Q: How can a nanobody grip a site where acidic and basic side chains lie among hydrophobic patches, spread over strands and loops? The target is a DUF1876 domain-containing protein from Streptomyces.

Target sequence: MGMQMKTTDDPLLVEIHDESGLIGSLFYVSRDEDDPDDTDEGWTAELRGFAYGVSRSTDYHPTATEAFAAARSLYDELLAVRRTAERFHRDQPIRTISTPMGGQPR

Starting nanobody: EVQLVESGGGLVQPGGSLRLSCAASGFTFHKYAMSWVRQAPGKGLEWVATIFRVGTIADYVDSVQGRFTISRDNAKKSLYLQMNSLRAEDTAVYYCARVNTGSWDPEEVFAKRGQGTLVTVSS

Modelled complex:
Amino acid sequence: MGMQMKTTDDPLLVEIHDESGLIGSLFYVSRDEDDPDDTDEGWTAELRGFAYGVSRSTDYHPTATEAFAAARSLYDELLAVRRTAERFHRDQPIRTISTPMGGQPR
Amino acid sequence: EVQLVESGGGLVQPGGSLRLSCAASGFTFHKYAMSWVRQAPGKGLEWVATIFRVGTIADYVDSVQGRFTISRDNAKKSLYLQMNSLRAEDTAVYYCARVNTGSWDPEEVFAKRGQGTLVTVSS
Repeated sequence: MGMQMKTTDDPLLVEIHDESGLIGSLFYVSRDEDDPDDTDEGWTAELRGFAYGVSRSTDYHPTATEAFAAARSLYDELLAVRRTAERFHRDQPIRTISTPMGGQPR
Repeated sequence: EVQLVESGGGLVQPGGSLRLSCAASGFTFHKYAMSWVRQAPGKGLEWVATIFRVGTIADYVDSVQGRFTISRDNAKKSLYLQMNSLRAEDTAVYYCARVNTGSWDPEEVFAKRGQGTLVTVSS
């Protein structure tokens, strides 16, 4: 199992895939020059989480290669969190947004 | 100061459509995933849809999959929800929420949201 990069027509945007399909993006982020408090700049990845459409992102890196390495570590973390949640589900339900909302997680 | 202002709600008959909008300010919009969440009268908060920072990845709760489309315009700092084939059970206050990626607790994930816009689906 593994993450694979797939290039796009945008040189600052790379798709990230695994066996389930498209799971995230690796992309370059510039500072917002109109916001003096915005100091973040560089390559980052955003990966699909396991509930509520929640994503997780890496920190910013000078190169796409460094950001992808960080994305692999994040991916391994997300898989570990998922395995832990599945063990709790076997013994107790995975925590969800309240049942009165009528929605089902997943 | 983070501000999220929803608009576009109203009264619509079952099977109808509405398009919700959200104007964002006070934060760097394109650096956050964004969500729509809703709350029906007397019920808890329900996640509806999330769109990722780049805007090509979106996820939906099963009950709206195929009927609702989330989108964003990073240049206009705006988030949208196109709602088609509306049903009575879609009646709720809809909130635009900035996703807190530092938490797995759904109450914290969607804590930053606006005042909401009411959608009523009724004959």

A: It has to cover the nonpolar surface while finding partners for the polar groups it buries. Structures and outcomes here all come from computer prediction, unconfirmed by experiment. Numbering runs sequentially along each chain, not by an antibody scheme. Each step edits the reference, meaning the best nanobody so far.

Q: What does V54I do in CDR2?

A: Predicted binding is about the same, so valine stays. Both side chains rest against target L13 and F27, and the extra carbon brings no evident benefit.

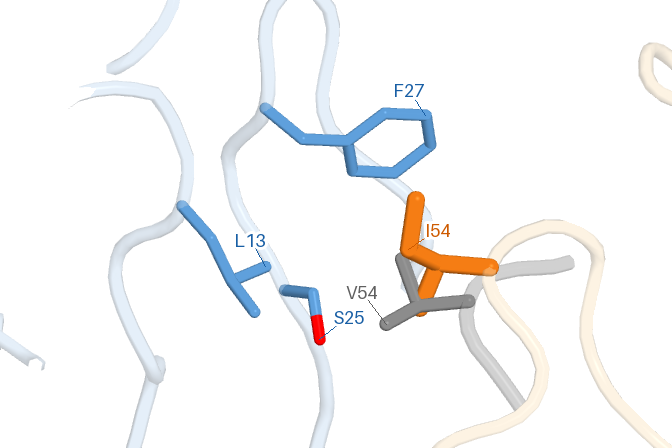
V54I, with the old side chain gray, the new one orange, and target L13, S25 and F27 blue. The close-ups each come from a single predicted structure, whose polar contacts are dashed; the text follows the consensus of the predictions, so the two can differ.

Q: And K31Y, in CDR1?

A: It is computed to be neutral and is not kept. Tyrosine trades lysine's salt bridge with target D38 for a hydrogen bond and packing, while retaining the contacts with target V29 and the D40 backbone. The binder shifts, and the exchange appears to balance out.

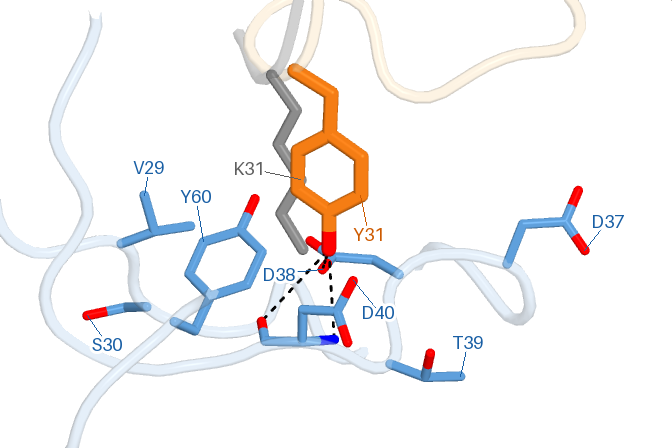
K31Y beside target V29, D38 and D40.

Q: What about W104V, in CDR3?

A: Binding is expected to be similar, leaving the reference unchanged. Valine retains tryptophan's contact with target F50 but loses R56. As the binder repositions, its T101 meets target S55, perhaps compensating.

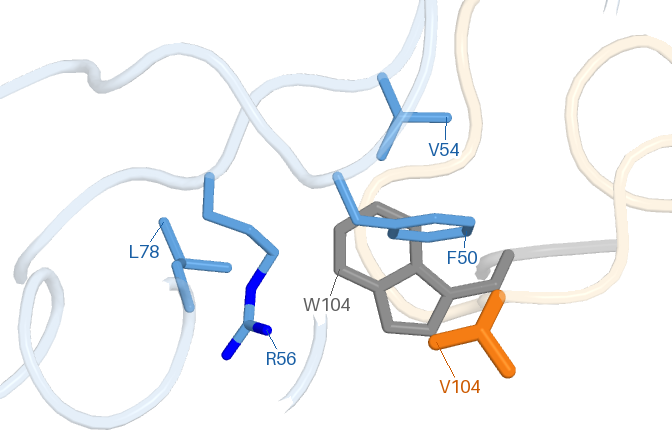
W104V with target F50, V54 and R56.

Q: How does P106I fare in the same loop?

A: This design is predicted to bind more tightly and becomes the reference. Proline touches target Y52 and I97, whereas isoleucine touches only Y52. The binder shifts, and its W104 leaves target R56. These contacts do not explain the gain, though releasing proline's backbone constraint might let the loop settle better.

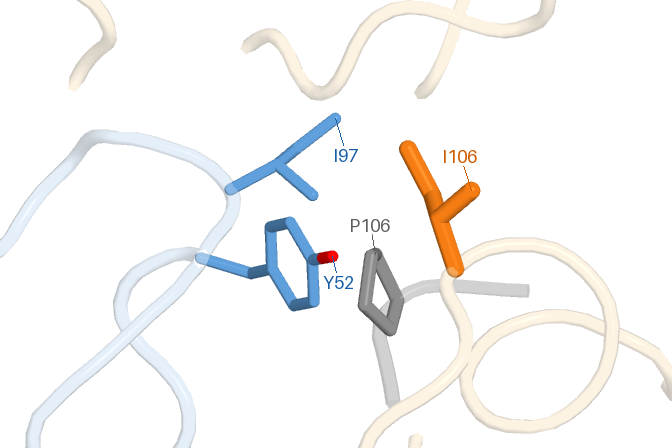
P106I near target Y52 and I97.

Q: What happens with F52I, in CDR2?

A: It is computed to be unfavorable, so phenylalanine stays. The ring lies across target E46, L47, R48 and S55, while isoleucine reaches only E46. New polar contacts from binder H30 and R53 in the shifted complex apparently cannot replace that broad coverage.

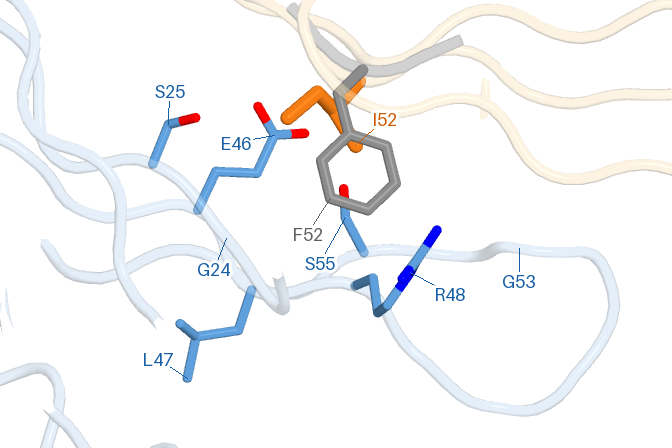
F52I among target E46, L47, R48 and S55.

Q: And V99T, in CDR3?

A: The variant is expected to be a weaker binder and is dropped. Valine sits against the target's V54, but threonine holds no lasting contact. Their shapes are similar, which suggests that the cost comes from putting a hydroxyl in place of a methyl at a nonpolar contact.

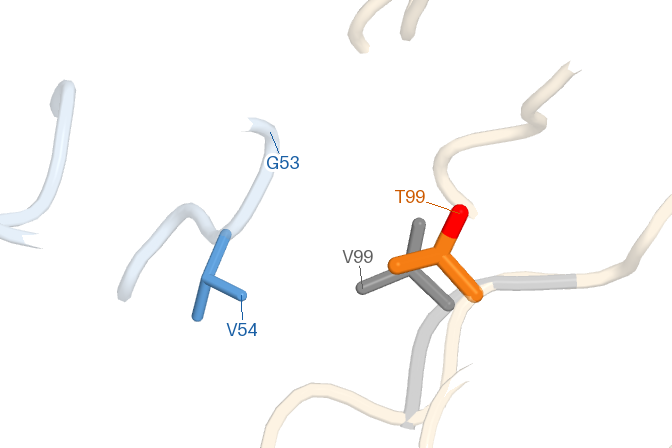
V99T beside target G53 and V54.

Q: What does T101E do, further along CDR3?

A: It is computed to be favorable and joins P106I in the reference. Threonine only grazes target V54, S55 and R56. Glutamate lies along target S55, R56 and S57, hydrogen-bonding to both serines and the S57 backbone. Binder R53 gains a salt bridge to target E46, and binder H30 and V54 add hydrogen bonds. Together these gains plausibly outweigh placing a negative charge near that same E46.

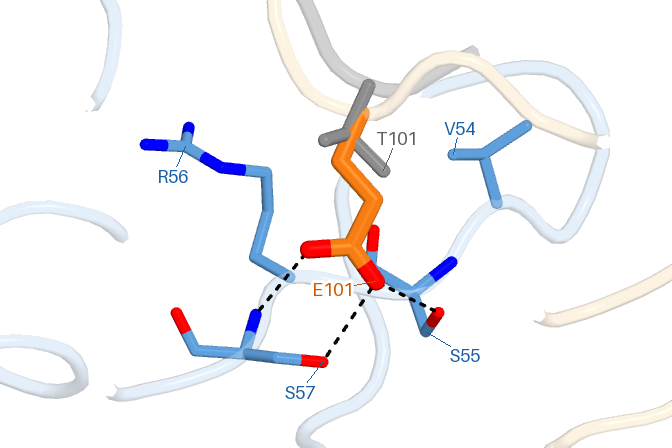
T101E alongside target V54, S55, R56 and S57.

Q: How about W104Y?

A: No clear change in binding is predicted, and tryptophan remains. In this reference it touches target F50, V81 and P100. Tyrosine keeps F50 and hydrogen-bonds to target R56, seemingly an even trade.

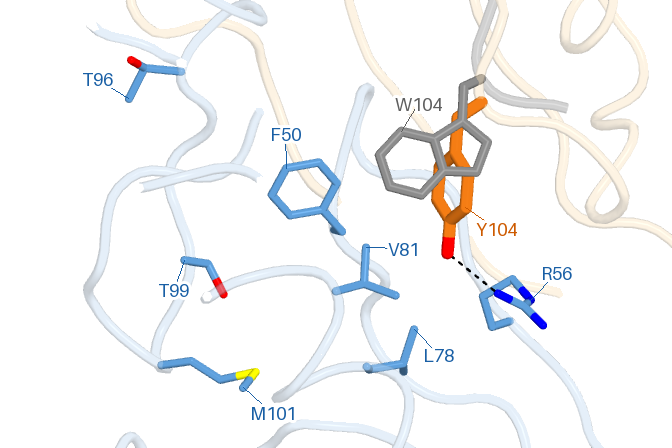
W104Y with target F50, R56 and V81.

Q: And S103D, next door?

A: The edit is computed to make little difference and is left out. Neither serine nor aspartate engages the target consistently, so the added charge has no steady partner there.

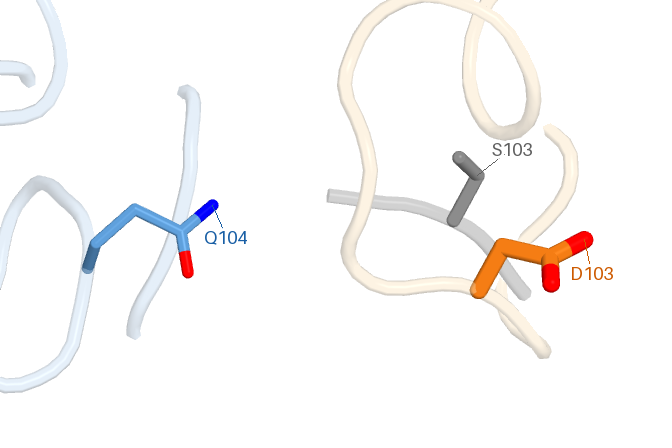
S103D near target Q104.

Q: What comes of E101D?

A: This design is predicted to bind worse, so glutamate stays. Aspartate touches target R56 and makes a backbone hydrogen bond to it, but loses the bonds to S55 and S57. Binder V54, V99 and V109 also lose contacts. With the charge unchanged, reach is the likely difference: aspartate, like threonine, seems too short.

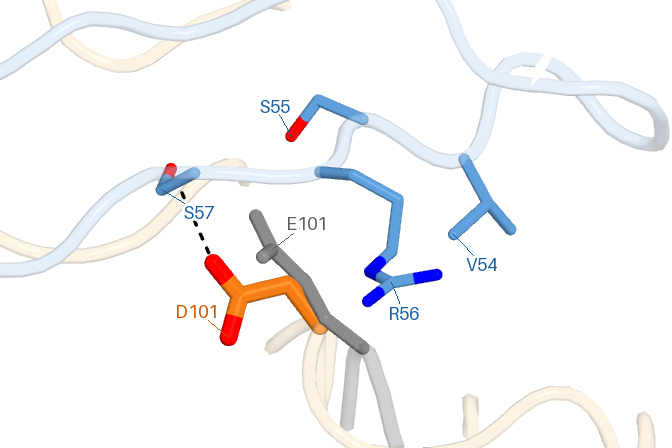
E101D alongside target S55, R56 and S57.

Q: What about D105W, also in CDR3?

A: Expected binding is roughly unchanged, and the reference stands. Neither residue finds a stable partner on the target, despite tryptophan's size. Binder V54 loses its hydrogen bond to target E46, and binder V109 leaves target Y52, without evident cost.

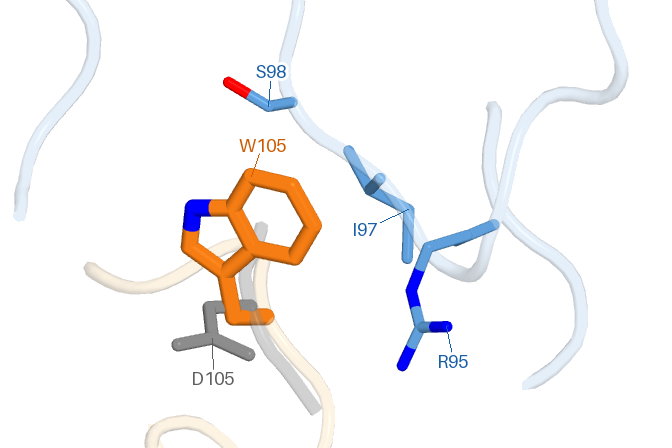
D105W near target R95, I97 and S98.

Q: In CDR1, what does H30Y do?

A: The result is expected to be a stronger binder and becomes the reference. Histidine hydrogen-bonds to the backbone of target S30 and touches D32. Tyrosine bonds to the backbones of both S30 and R31 and leans on target V29. Binder T28 moves its hydrogen bond from target D35 to D32, while binder K77 loses its salt bridge to D32. A closer fit to this loop's backbone may account for the net gain.

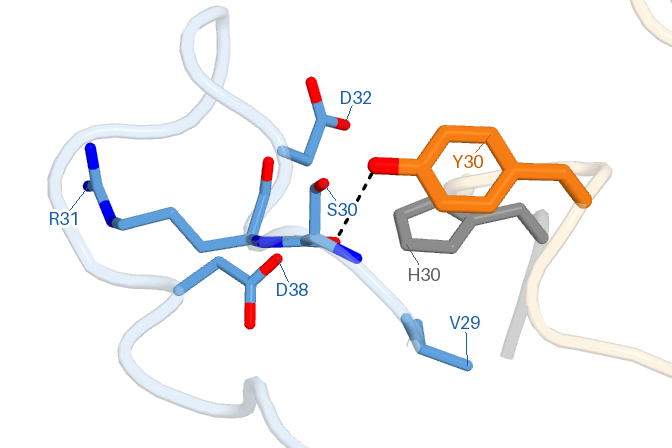
H30Y with target V29, S30, R31 and D32.

Q: How does W104E fare?

A: It is computed to be neutral and is not carried forward. Tryptophan's contacts, now with target F50 and T96, give way to a backbone hydrogen bond with target Y52, which binder V109 also touches again. An aromatic ring seems dispensable here.

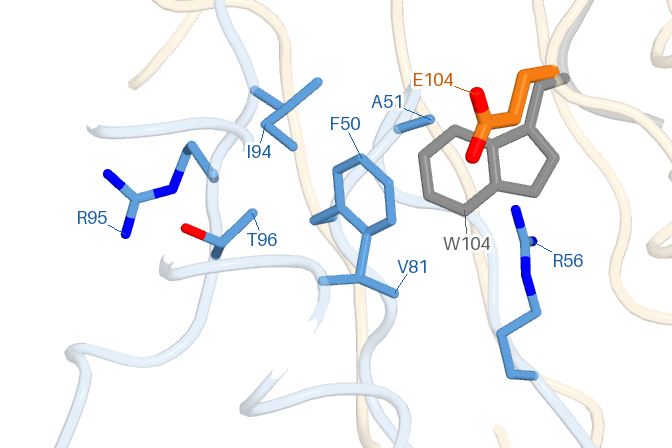
W104E near target F50, R56 and T96.

Q: And T28S, in CDR1?

A: Predicted affinity holds about level, so threonine is retained. Both residues touch and hydrogen-bond to target D32, suggesting that threonine's methyl adds little.

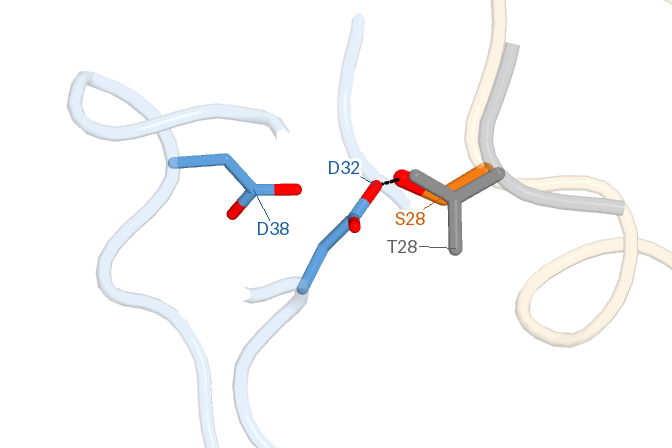
T28S beside target D32 and D38.

Q: What is the effect of F52S?

A: The nanobody is predicted to bind more weakly, and the edit is discarded. Serine touches and hydrogen-bonds to target E46 but gives up L47, R48 and S55. Binder E101 also loses its hydrogen bond to target S55. As with isoleucine, the missing flat ring is the likely cause, since even charged target residues offer carbon surfaces for it to cover.

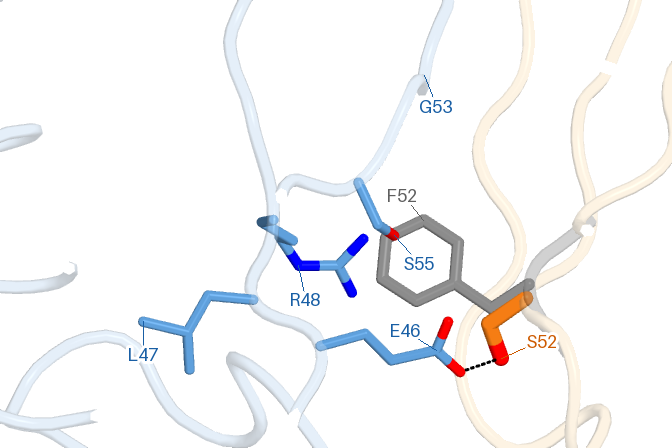
F52S among target E46, L47, R48 and S55.

Q: What does W104Y do in the current reference?

A: Again the computed effect is negligible, and tryptophan stays. Tyrosine rests against target I97 instead of F50 and T96, consistent with a position that has no fixed partner.

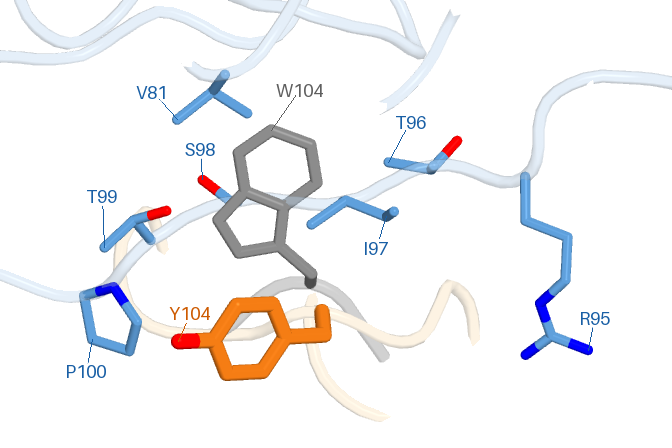
W104Y with target T96, I97 and P100.

Q: Which design comes out best overall?

A: The one carrying H30Y/T101E/P106I, which is predicted to bind far better than the starting nanobody, with a confidently modelled interface.

Final sequence: EVQLVESGGGLVQPGGSLRLSCAASGFTFYKYAMSWVRQAPGKGLEWVATIFRVGTIADYVDSVQGRFTISRDNAKKSLYLQMNSLRAEDTAVYYCARVNEGSWDIEEVFAKRGQGTLVTVSS

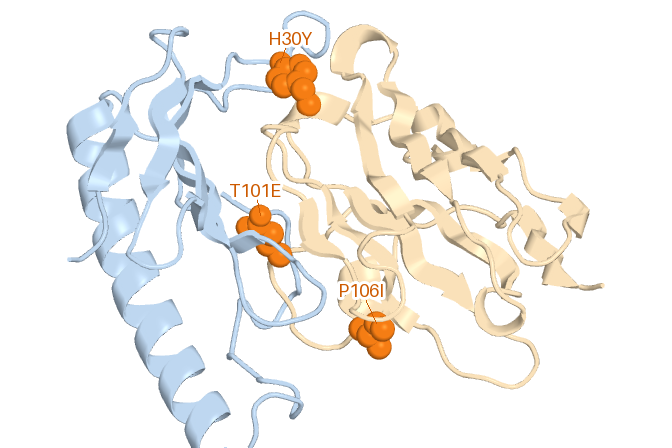
The whole final complex, with the target pale blue, the binder pale orange and the H30Y/T101E/P106I side chains as orange spheres.

Q: So what does this target want from a binder?

A: The predictions favor an aromatic ring at binder position 52, spread over target E46 to R48 and S55, and a glutamate at binder 101, long enough to reach target S55 and S57. They also favor binder Y30 against the target backbone at S30 and R31, and the nonpolar binder residues V99 and I106 against target V54 and Y52, respectively.

Binder R53 and D59 form salt bridges with target E46 and R48, and binder W47 and F110 lie against target Y52, though no step tests those positions. Binder positions 28, 31, 54 and 103 to 105 tolerate the edits tried, without a predicted gain. The changes to avoid, going by the predictions, are removing the binder's ring at 52, shortening its acid at 101 and making its position 99 polar.